# Side-chain swaps in a nanobody directed at a RidA family protein

The target was a RidA/YER057c/UK114 family protein from Pseudomonadota, possibly one domain of a longer chain. Its site comprised one face of a helix and the neighbouring loops. All structures and outcomes described here were predicted computationally, and none was checked by experiment.

Target sequence: MSINRISSNPRLSGAVTFADLVFLSGQVPGASTEVGAQTREVLEKIDVLLAEAGSDKDHLLSATIYLKDIGEDFAAMNEAWSAWLTPGQAPTRTTVQAELARPQVRVEITVIAARR

Starting nanobody: DVQLVESGGGLVQAGGSLRLSCAASGFTFSSNAMYWGRQAPGKGREWVSFIDPDGSDTAYASSVKGRFTISRDNAKNTLYLQMNNLKPEDTALYYCAKVTSLSDGNIDLSWGQGTQVTVSS

The predicted pose of the binder on its target:
Amino acid sequence: MSINRISSNPRLSGAVTFADLVFLSGQVPGASTEVGAQTREVLEKIDVLLAEAGSDKDHLLSATIYLKDIGEDFAAMNEAWSAWLTPGQAPTRTTVQAELARPQVRVEITVIAARR
Amino acid sequence: DVQLVESGGGLVQAGGSLRLSCAASGFTFSSNAMYWGRQAPGKGREWVSFIDPDGSDTAYASSVKGRFTISRDNAKNTLYLQMNNLKPEDTALYYCAKVTSLSDGNIDLSWGQGTQVTVSS
Repeated sequence: MSINRISSNPRLSGAVTFADLVFLSGQVPGASTEVGAQTREVLEKIDVLLAEAGSDKDHLLSATIYLKDIGEDFAAMNEAWSAWLTPGQAPTRTTVQAELARPQVRVEITVIAARR
Repeated sequence: DVQLVESGGGLVQAGGSLRLSCAASGFTFSSNAMYWGRQAPGKGREWVSFIDPDGSDTAYASSVKGRFTISRDNAKNTLYLQMNNLKPEDTALYYCAKVTSLSDGNIDLSWGQGTQVTVSS
């Protein structure tokens, strides 16, 4: 078996690798209140977890973005997302509205990537 | 209570070298993954390099791979970044960060204040 688990506890792992694939648990902001800033914080956490798992944002395959209020938050989230990506390296992406764990959290992002 | 103090920055000519240090206190250094990030003027923060708690696995951003080497001395609670063949594009505030895994699968990042690196052409 070639499954490697990173930052595990009894309920989940922060990241899992299987063969050439990397899966991240969803990342949420900590302190920021504005959705653009929240998105930048989440993307920085994703950068760190991808690096730990032997990947990076240029090897993204798929992203799922959950927004508390898609009508209100989509534009600012999308600005931060687009600024973070390397041109020509965008993954597949789904963006949907969802009830998130805490009232102040407006964005959560999970990704699947290929190993470098 | 976590403290990360970066040092070793300065002004250097292109092609030169610098070694950055990050002195850590207030946590069990050897139990945490660490990373170096940087922020150039007018740009967002970007990751530079990552190292596992025991130093057995490292990673580098493509822009620095082959020129920068991350290392750690767990006996001295110190993280290092050896930077060789420096380019003007490497000019930035460099900071180290402690990576903490949270129970919900998130991570938390604790940063130092940074040390300035300026590369003249």

Numbering is sequential along each chain and follows no antibody scheme. Initially, the nanobody's CDRs and framework lay against the target helix spanning Glu44 to Glu52, while CDR3 also reached target loop residues Ser7, Asn9, Gln27 and Val28. Each candidate was made from, and compared with, the working design, meaning the best so far.

## G105S/I107R

In CDR3, Gly105 and Ile107 formed backbone hydrogen bonds to target Gln27. Ile107 also bonded to target Lys45 and rested against Lys45, Val48 and Leu49. With serine and arginine in their places, predicted affinity decreased sharply. No reliable binding geometry emerged. A charge in a hydrophobic patch or a crowded turn could have been responsible.

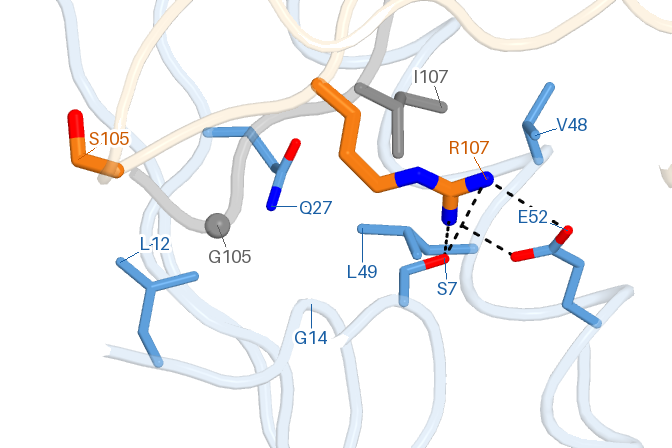
G105S/I107R near target Gln27, Val48 and Leu49, with old side chains gray, new ones orange and target residues blue. Only one of the repeated predictions is pictured each time, with dashes for its possible hydrogen bonds; the discussion ignores those that don't recur across predictions.

## D104H

Histidine replaced CDR3 Asp104, which only grazed target Leu12. The candidate was a far poorer predicted binder and could not be placed with confidence. So marginal a contact did not explain the loss.

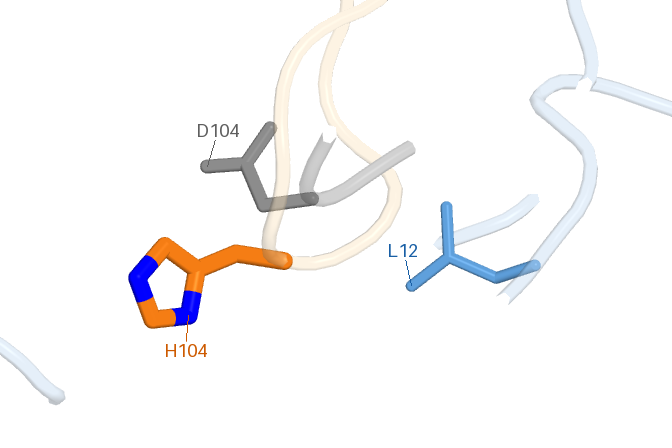
D104H beside target Leu12.

## N106Q

CDR3 Asn106 lay against target Gln27 and hydrogen-bonded to the Val28 backbone. Lengthening it to glutamine was expected to reduce affinity. The binding mode became uncertain, perhaps because the extra methylene pushed the amide past its backbone partner.

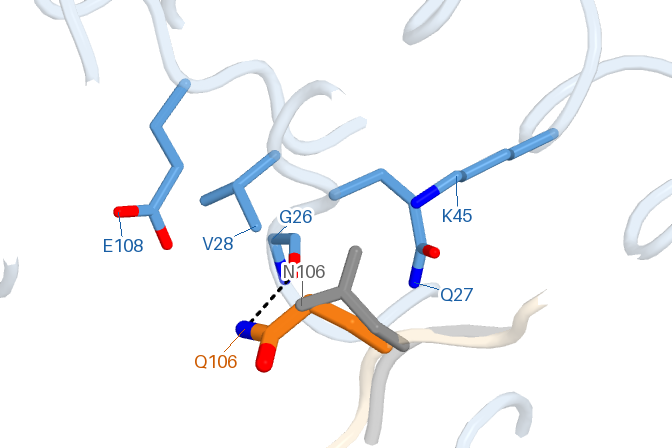
N106Q near target Gly26, Gln27, Val28 and Lys45.

## Y35M/I107V

CDR1 Tyr35 touched target Val48, as did CDR3 Ile107 alongside its contacts with target Gln27, Lys45 and Leu49. Swapping in methionine and valine gave a better predicted binder, which became the working design.

Met35 still met target Val48. Val107 gave up that residue but kept its backbone bonds and its packing with target Lys45 and Leu49, while framework Trp111 lost contact with target Glu44. Slimmer side chains may have fitted the helix more comfortably, although neither swap was tested alone.

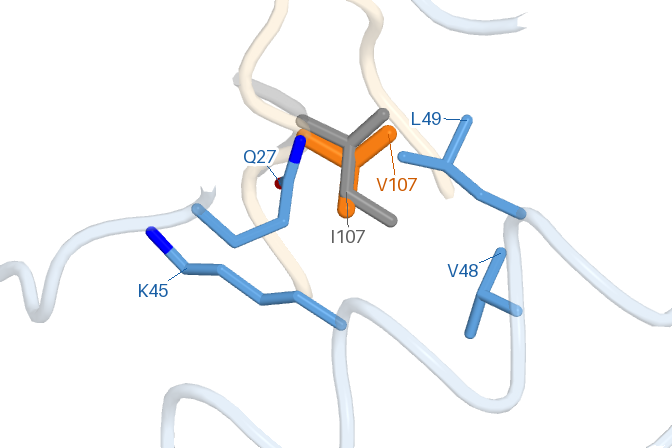
I107V among target Gln27, Lys45, Val48 and Leu49.

## N106S

In the new working design, Asn106 hydrogen-bonded to the backbone of target Gly26 and Val28 and leaned on Gln27. Serine left predicted affinity essentially unchanged and was not adopted. It retained only the Gln27 contact, suggesting that the hydrogen bonds were dispensable if the residue stayed small, neutral and polar.

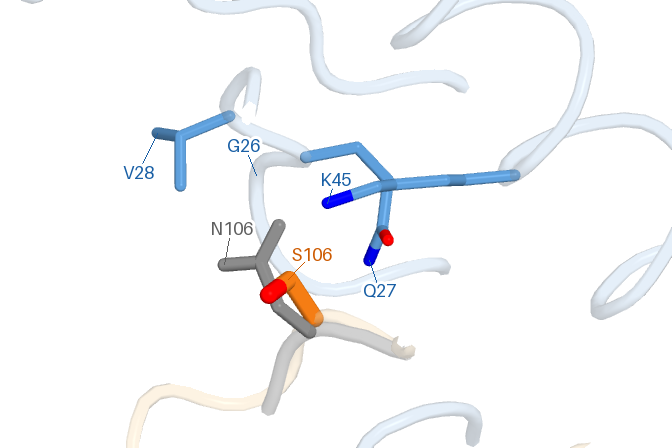
N106S beside target Gly26, Gln27 and Val28.

## V99T/V107I

CDR3 Val99, which rested on target Val48, became threonine, and Val107, seated against target Lys45 and Leu49, reverted to isoleucine. The pair was predicted to diminish binding. Ile107 regained target Val48 and nearby binder residues added packing, but Thr99 scarcely reached Val48. Either polarity at 99 or renewed bulk at 107 might have outweighed those gains.

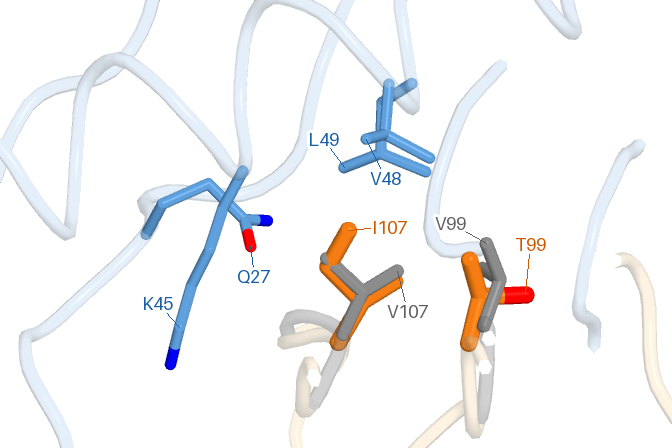
V99T/V107I with target Gln27, Lys45, Val48 and Leu49.

## N106D

Aspartate replaced Asn106, the binder's link to the backbone of target Gly26 and Val28. Predicted affinity decreased greatly, and no dependable complex was obtained. Aspartate has asparagine's shape but is charged and cannot donate side-chain hydrogen bonds, probably a poor match for backbone carbonyls.

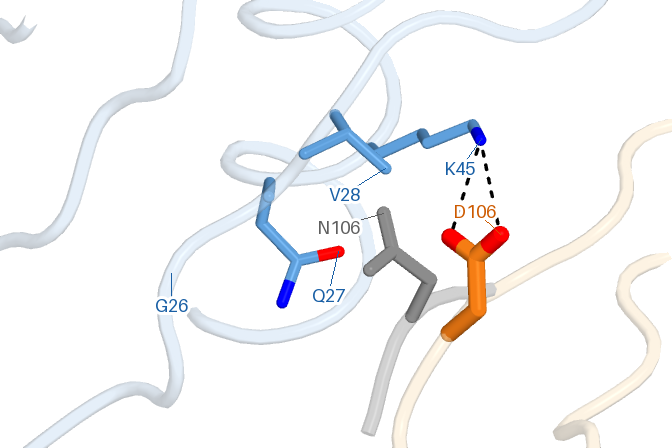
N106D near target Gly26, Gln27 and Val28.

## A59K/N106W

CDR2 Ala59, touching target Ala51, became lysine, while Asn106, bonded to the target's Gly26–Val28 loop, became tryptophan. This was a much poorer predicted binder, with no well-defined placement. The indole may have been too large for the loop, though the lysine could also have contributed.

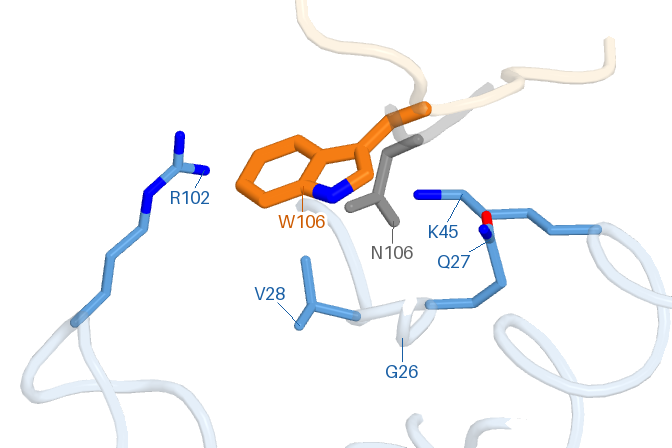
N106W with target Gly26, Gln27, Val28 and Arg102.

## N106M

Methionine was next substituted for Asn106 against the same target loop. The swap was expected to reduce affinity severely. Its contacts could not be established, but a longer, nonpolar chain plausibly suited the polar backbone badly.

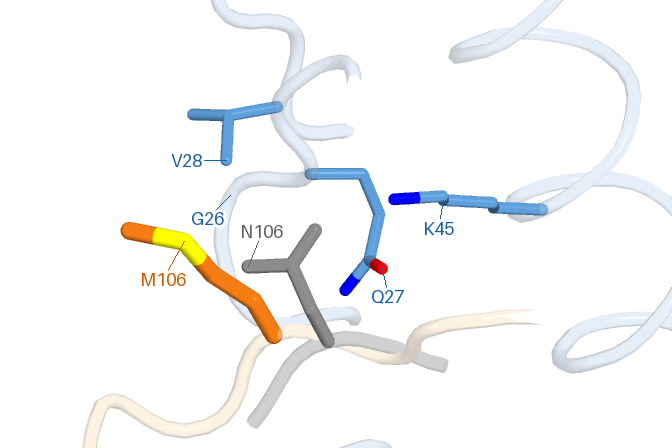
N106M beside target Gly26, Gln27 and Val28.

## V99M

Binder Val99, in contact with target Val48, was exchanged for methionine. Predicted affinity decreased. Met99 kept Val48 and extended to target Glu52, where added hydrophobic bulk may have crowded the carboxylate without offering it a polar partner.

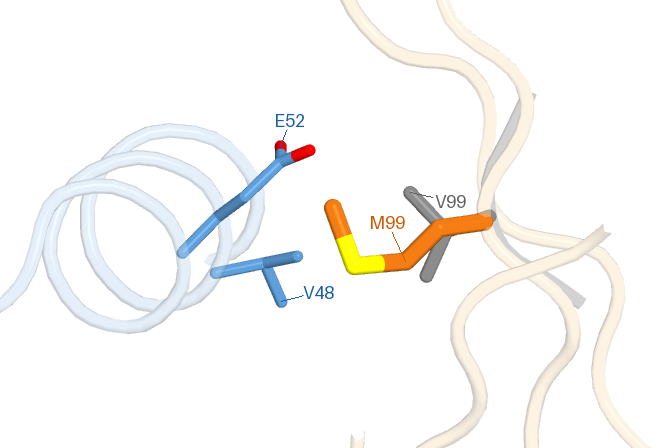
V99M with target Val48 and Glu52.

## N106F

Phenylalanine took the place of Asn106 and its hydrogen bonds to target Gly26 and Val28. It was predicted to diminish binding strongly, and the nanobody's position became unreliable. As with methionine, size and lost polarity were likely causes.

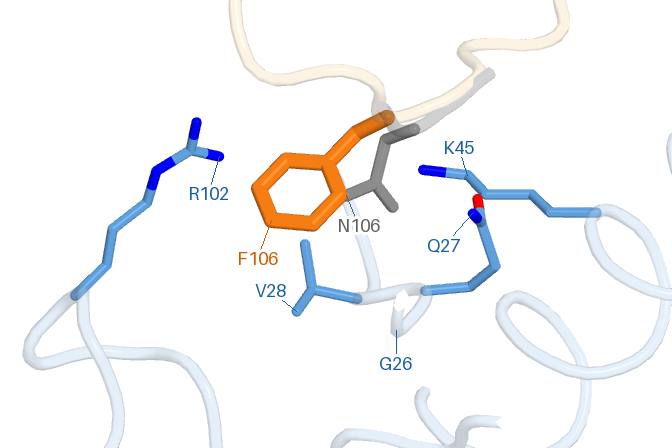
N106F near target Gly26, Gln27, Val28 and Arg102.

## F50N

CDR2 Phe50 covered target Val48, Ala51 and Glu52. With asparagine there, the candidate was a comparable predicted binder, and the working design was retained. Asn50 touched only Ala51, implying that the ring's broader coverage brought little net benefit.

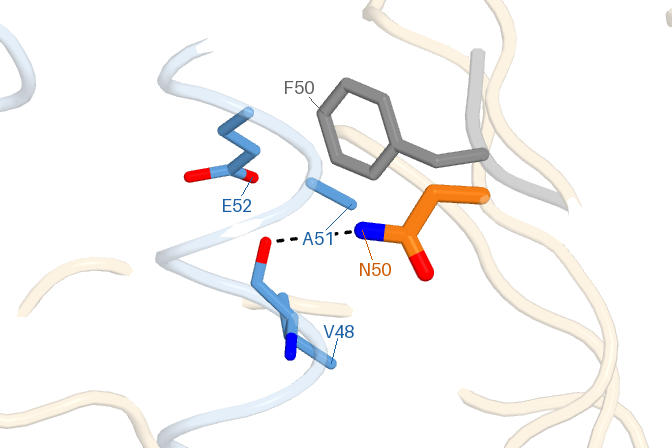
F50N facing target Val48, Ala51 and Glu52.

## L102F

CDR3 Leu102, which merely brushed target Asn9, was enlarged to phenylalanine. A large decrease in predicted affinity followed, with no trustworthy arrangement of the complex. The original contacts offered no clear explanation.

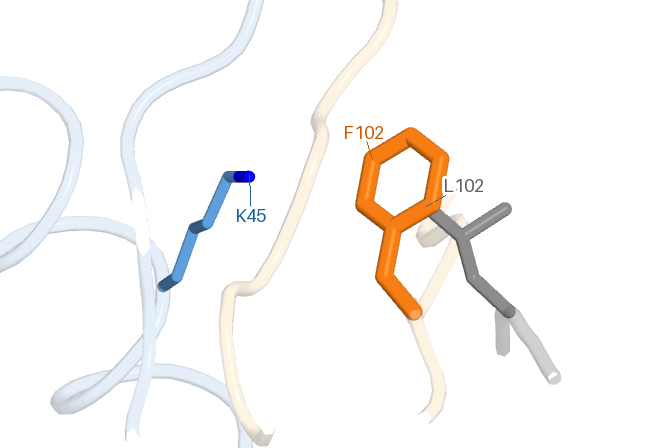
L102F laid onto the working design's pose, with target Lys45.

## G105Y

Tyrosine replaced Gly105, whose backbone bonded to target Gln27. The result was a far poorer predicted binder whose orientation remained unresolved. Together with G105S/I107R, this suggested that the turn needed glycine's small size or backbone freedom.

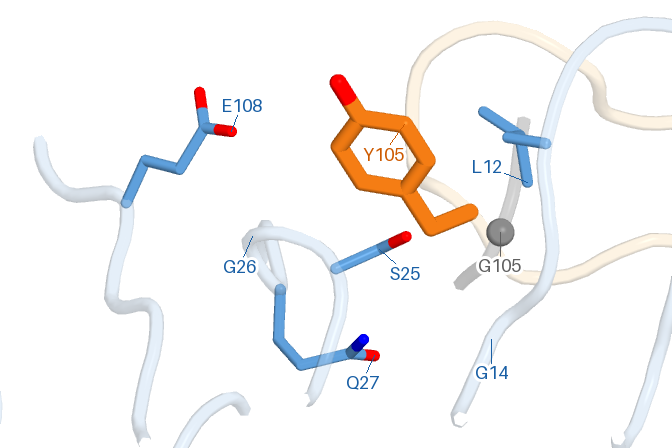
G105Y among target Leu12, Gly14, Ser25 and Gln27.

## F50L

Binder Phe50, spanning target Val48, Ala51 and Glu52, was changed to leucine. The swap was predicted to boost binding and was carried forward. Leu50 held Ala51 and Glu52, while neither it nor binder Val99 still packed against Val48. Leucine may have relieved crowding while preserving hydrophobic contact that asparagine could not supply.

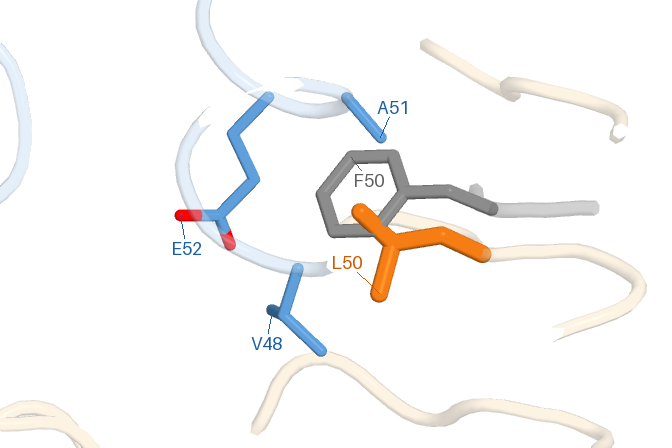
F50L against target Val48, Ala51 and Glu52.

## L109D

CDR3 Leu109, lying on target Glu44 and Val48, became aspartate. Predicted affinity decreased steeply, and no convincing binding mode was found. The swap probably removed hydrophobic packing and brought a negative charge close to Glu44.

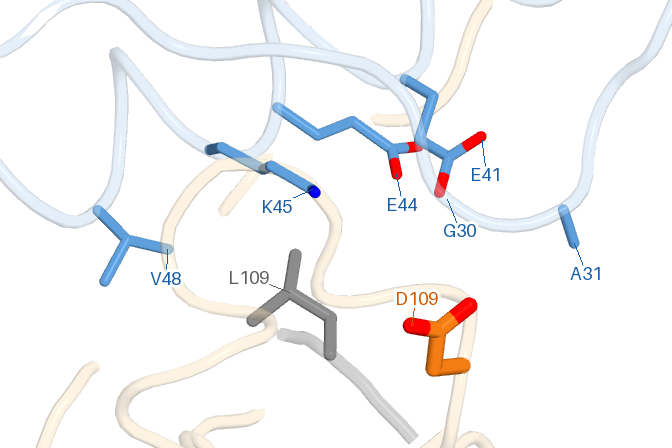
L109D laid onto the working design's pose, with target Glu41, Glu44, Lys45 and Val48.

## S101P/N106D

CDR3 Ser101 hydrogen-bonded to target Ser7, and Asn106 to target Gly26 and Val28. Introducing proline and aspartate was expected to reduce affinity greatly. The interface could not be modelled reliably. N106D alone had caused a large loss, so proline's own effect remained unknown.

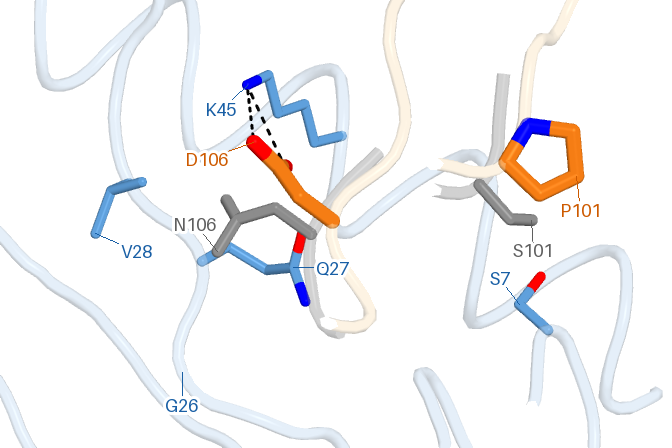
S101P/N106D with target Ser7, Gly26, Gln27 and Val28.

## M35H

Histidine replaced CDR1 Met35, which rested on target Val48. This swap was expected to enhance affinity and entered the working design.

His35 kept Val48 and both touched and hydrogen-bonded to target Glu52. Binder Val99 regained Val48, and framework Arg45 added packing with target Glu44. Binder Asn106 settled against target Val28, giving up Gly26 and Gln27. The imidazole likely helped by covering a hydrophobic residue while satisfying the adjacent carboxylate.

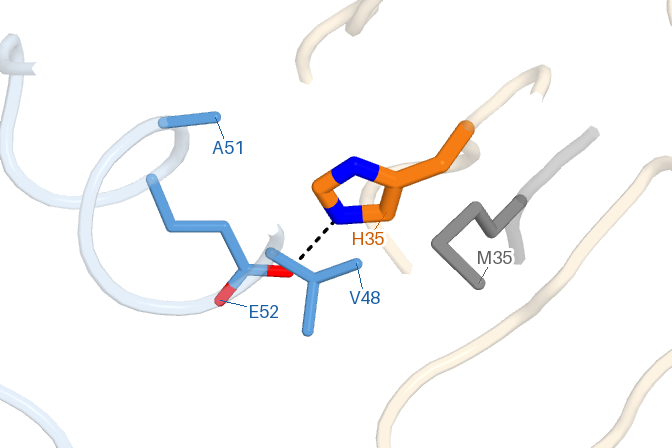
M35H beside target Val48, Ala51 and Glu52.

## V99I

Binder Val99, again touching target Val48, was extended to isoleucine. The candidate was a poorer predicted binder. Ile99 reached target Leu49 and Glu52 as well as Val48, and binder Ala33 also met Glu52. As with V99M, the extra contacts may have reflected crowding.

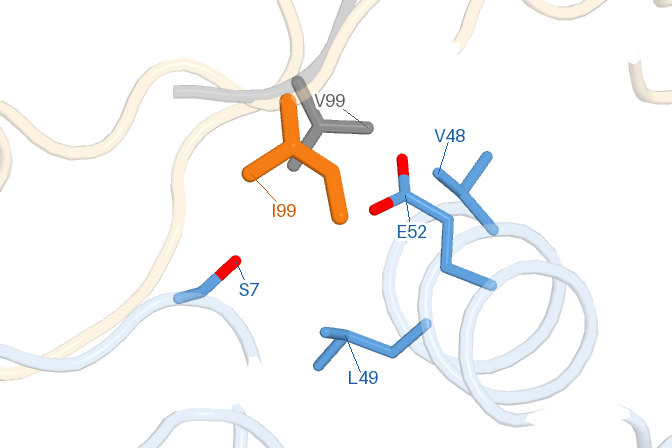
V99I near target Ser7, Val48, Leu49 and Glu52.

## Y35H/F50L/I107V: the final design

The best design combined I107V, F50L and Y35H, the last reached by way of methionine. It was a far better predicted binder than the starting nanobody, with a confidently modelled interface.

Final sequence: DVQLVESGGGLVQAGGSLRLSCAASGFTFSSNAMHWGRQAPGKGREWVSLIDPDGSDTAYASSVKGRFTISRDNAKNTLYLQMNNLKPEDTALYYCAKVTSLSDGNVDLSWGQGTQVTVSS

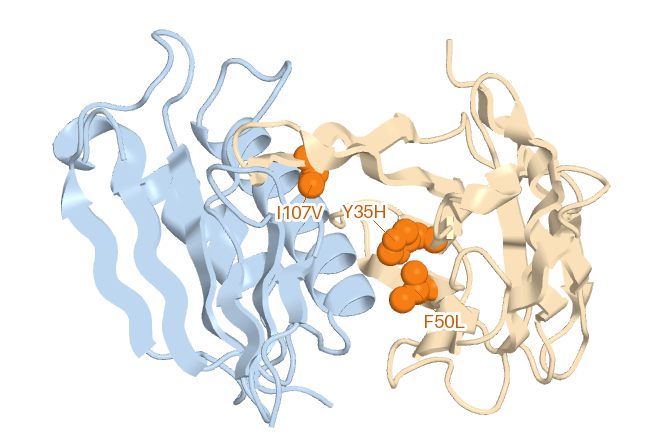
The whole final complex, with the target pale blue, the binder pale orange and the Y35H/F50L/I107V side chains as orange spheres.

## What the predictions favored

Along the target helix, the predictions favored moderately sized hydrophobic side chains on the binder: Leu50 over target Ala51, Val99 on Val48, Val107 against Lys45 and Leu49, and Leu109 across Glu44, Lys45 and Val48. Binder His35 added a polar partner for target Glu52. Framework Arg45, salt-bridged to target Glu44, and framework Trp47 and Trp111 also lined the helix but were never varied.

At the target loops, the modelled interface rested on hydrogen bonds from binder Ser101, Ser103, Gly105, Asn106 and Val107. Glycine was preferred at 105, and a small, neutral, polar residue, asparagine or serine, at 106.

The predictions argued against bulk or negative charge at binder position 106, enlarging Val99, and an acid at 109. They also cautioned against treating lightly contacting CDR3 residues, such as Leu102 and Asp104, as free to change.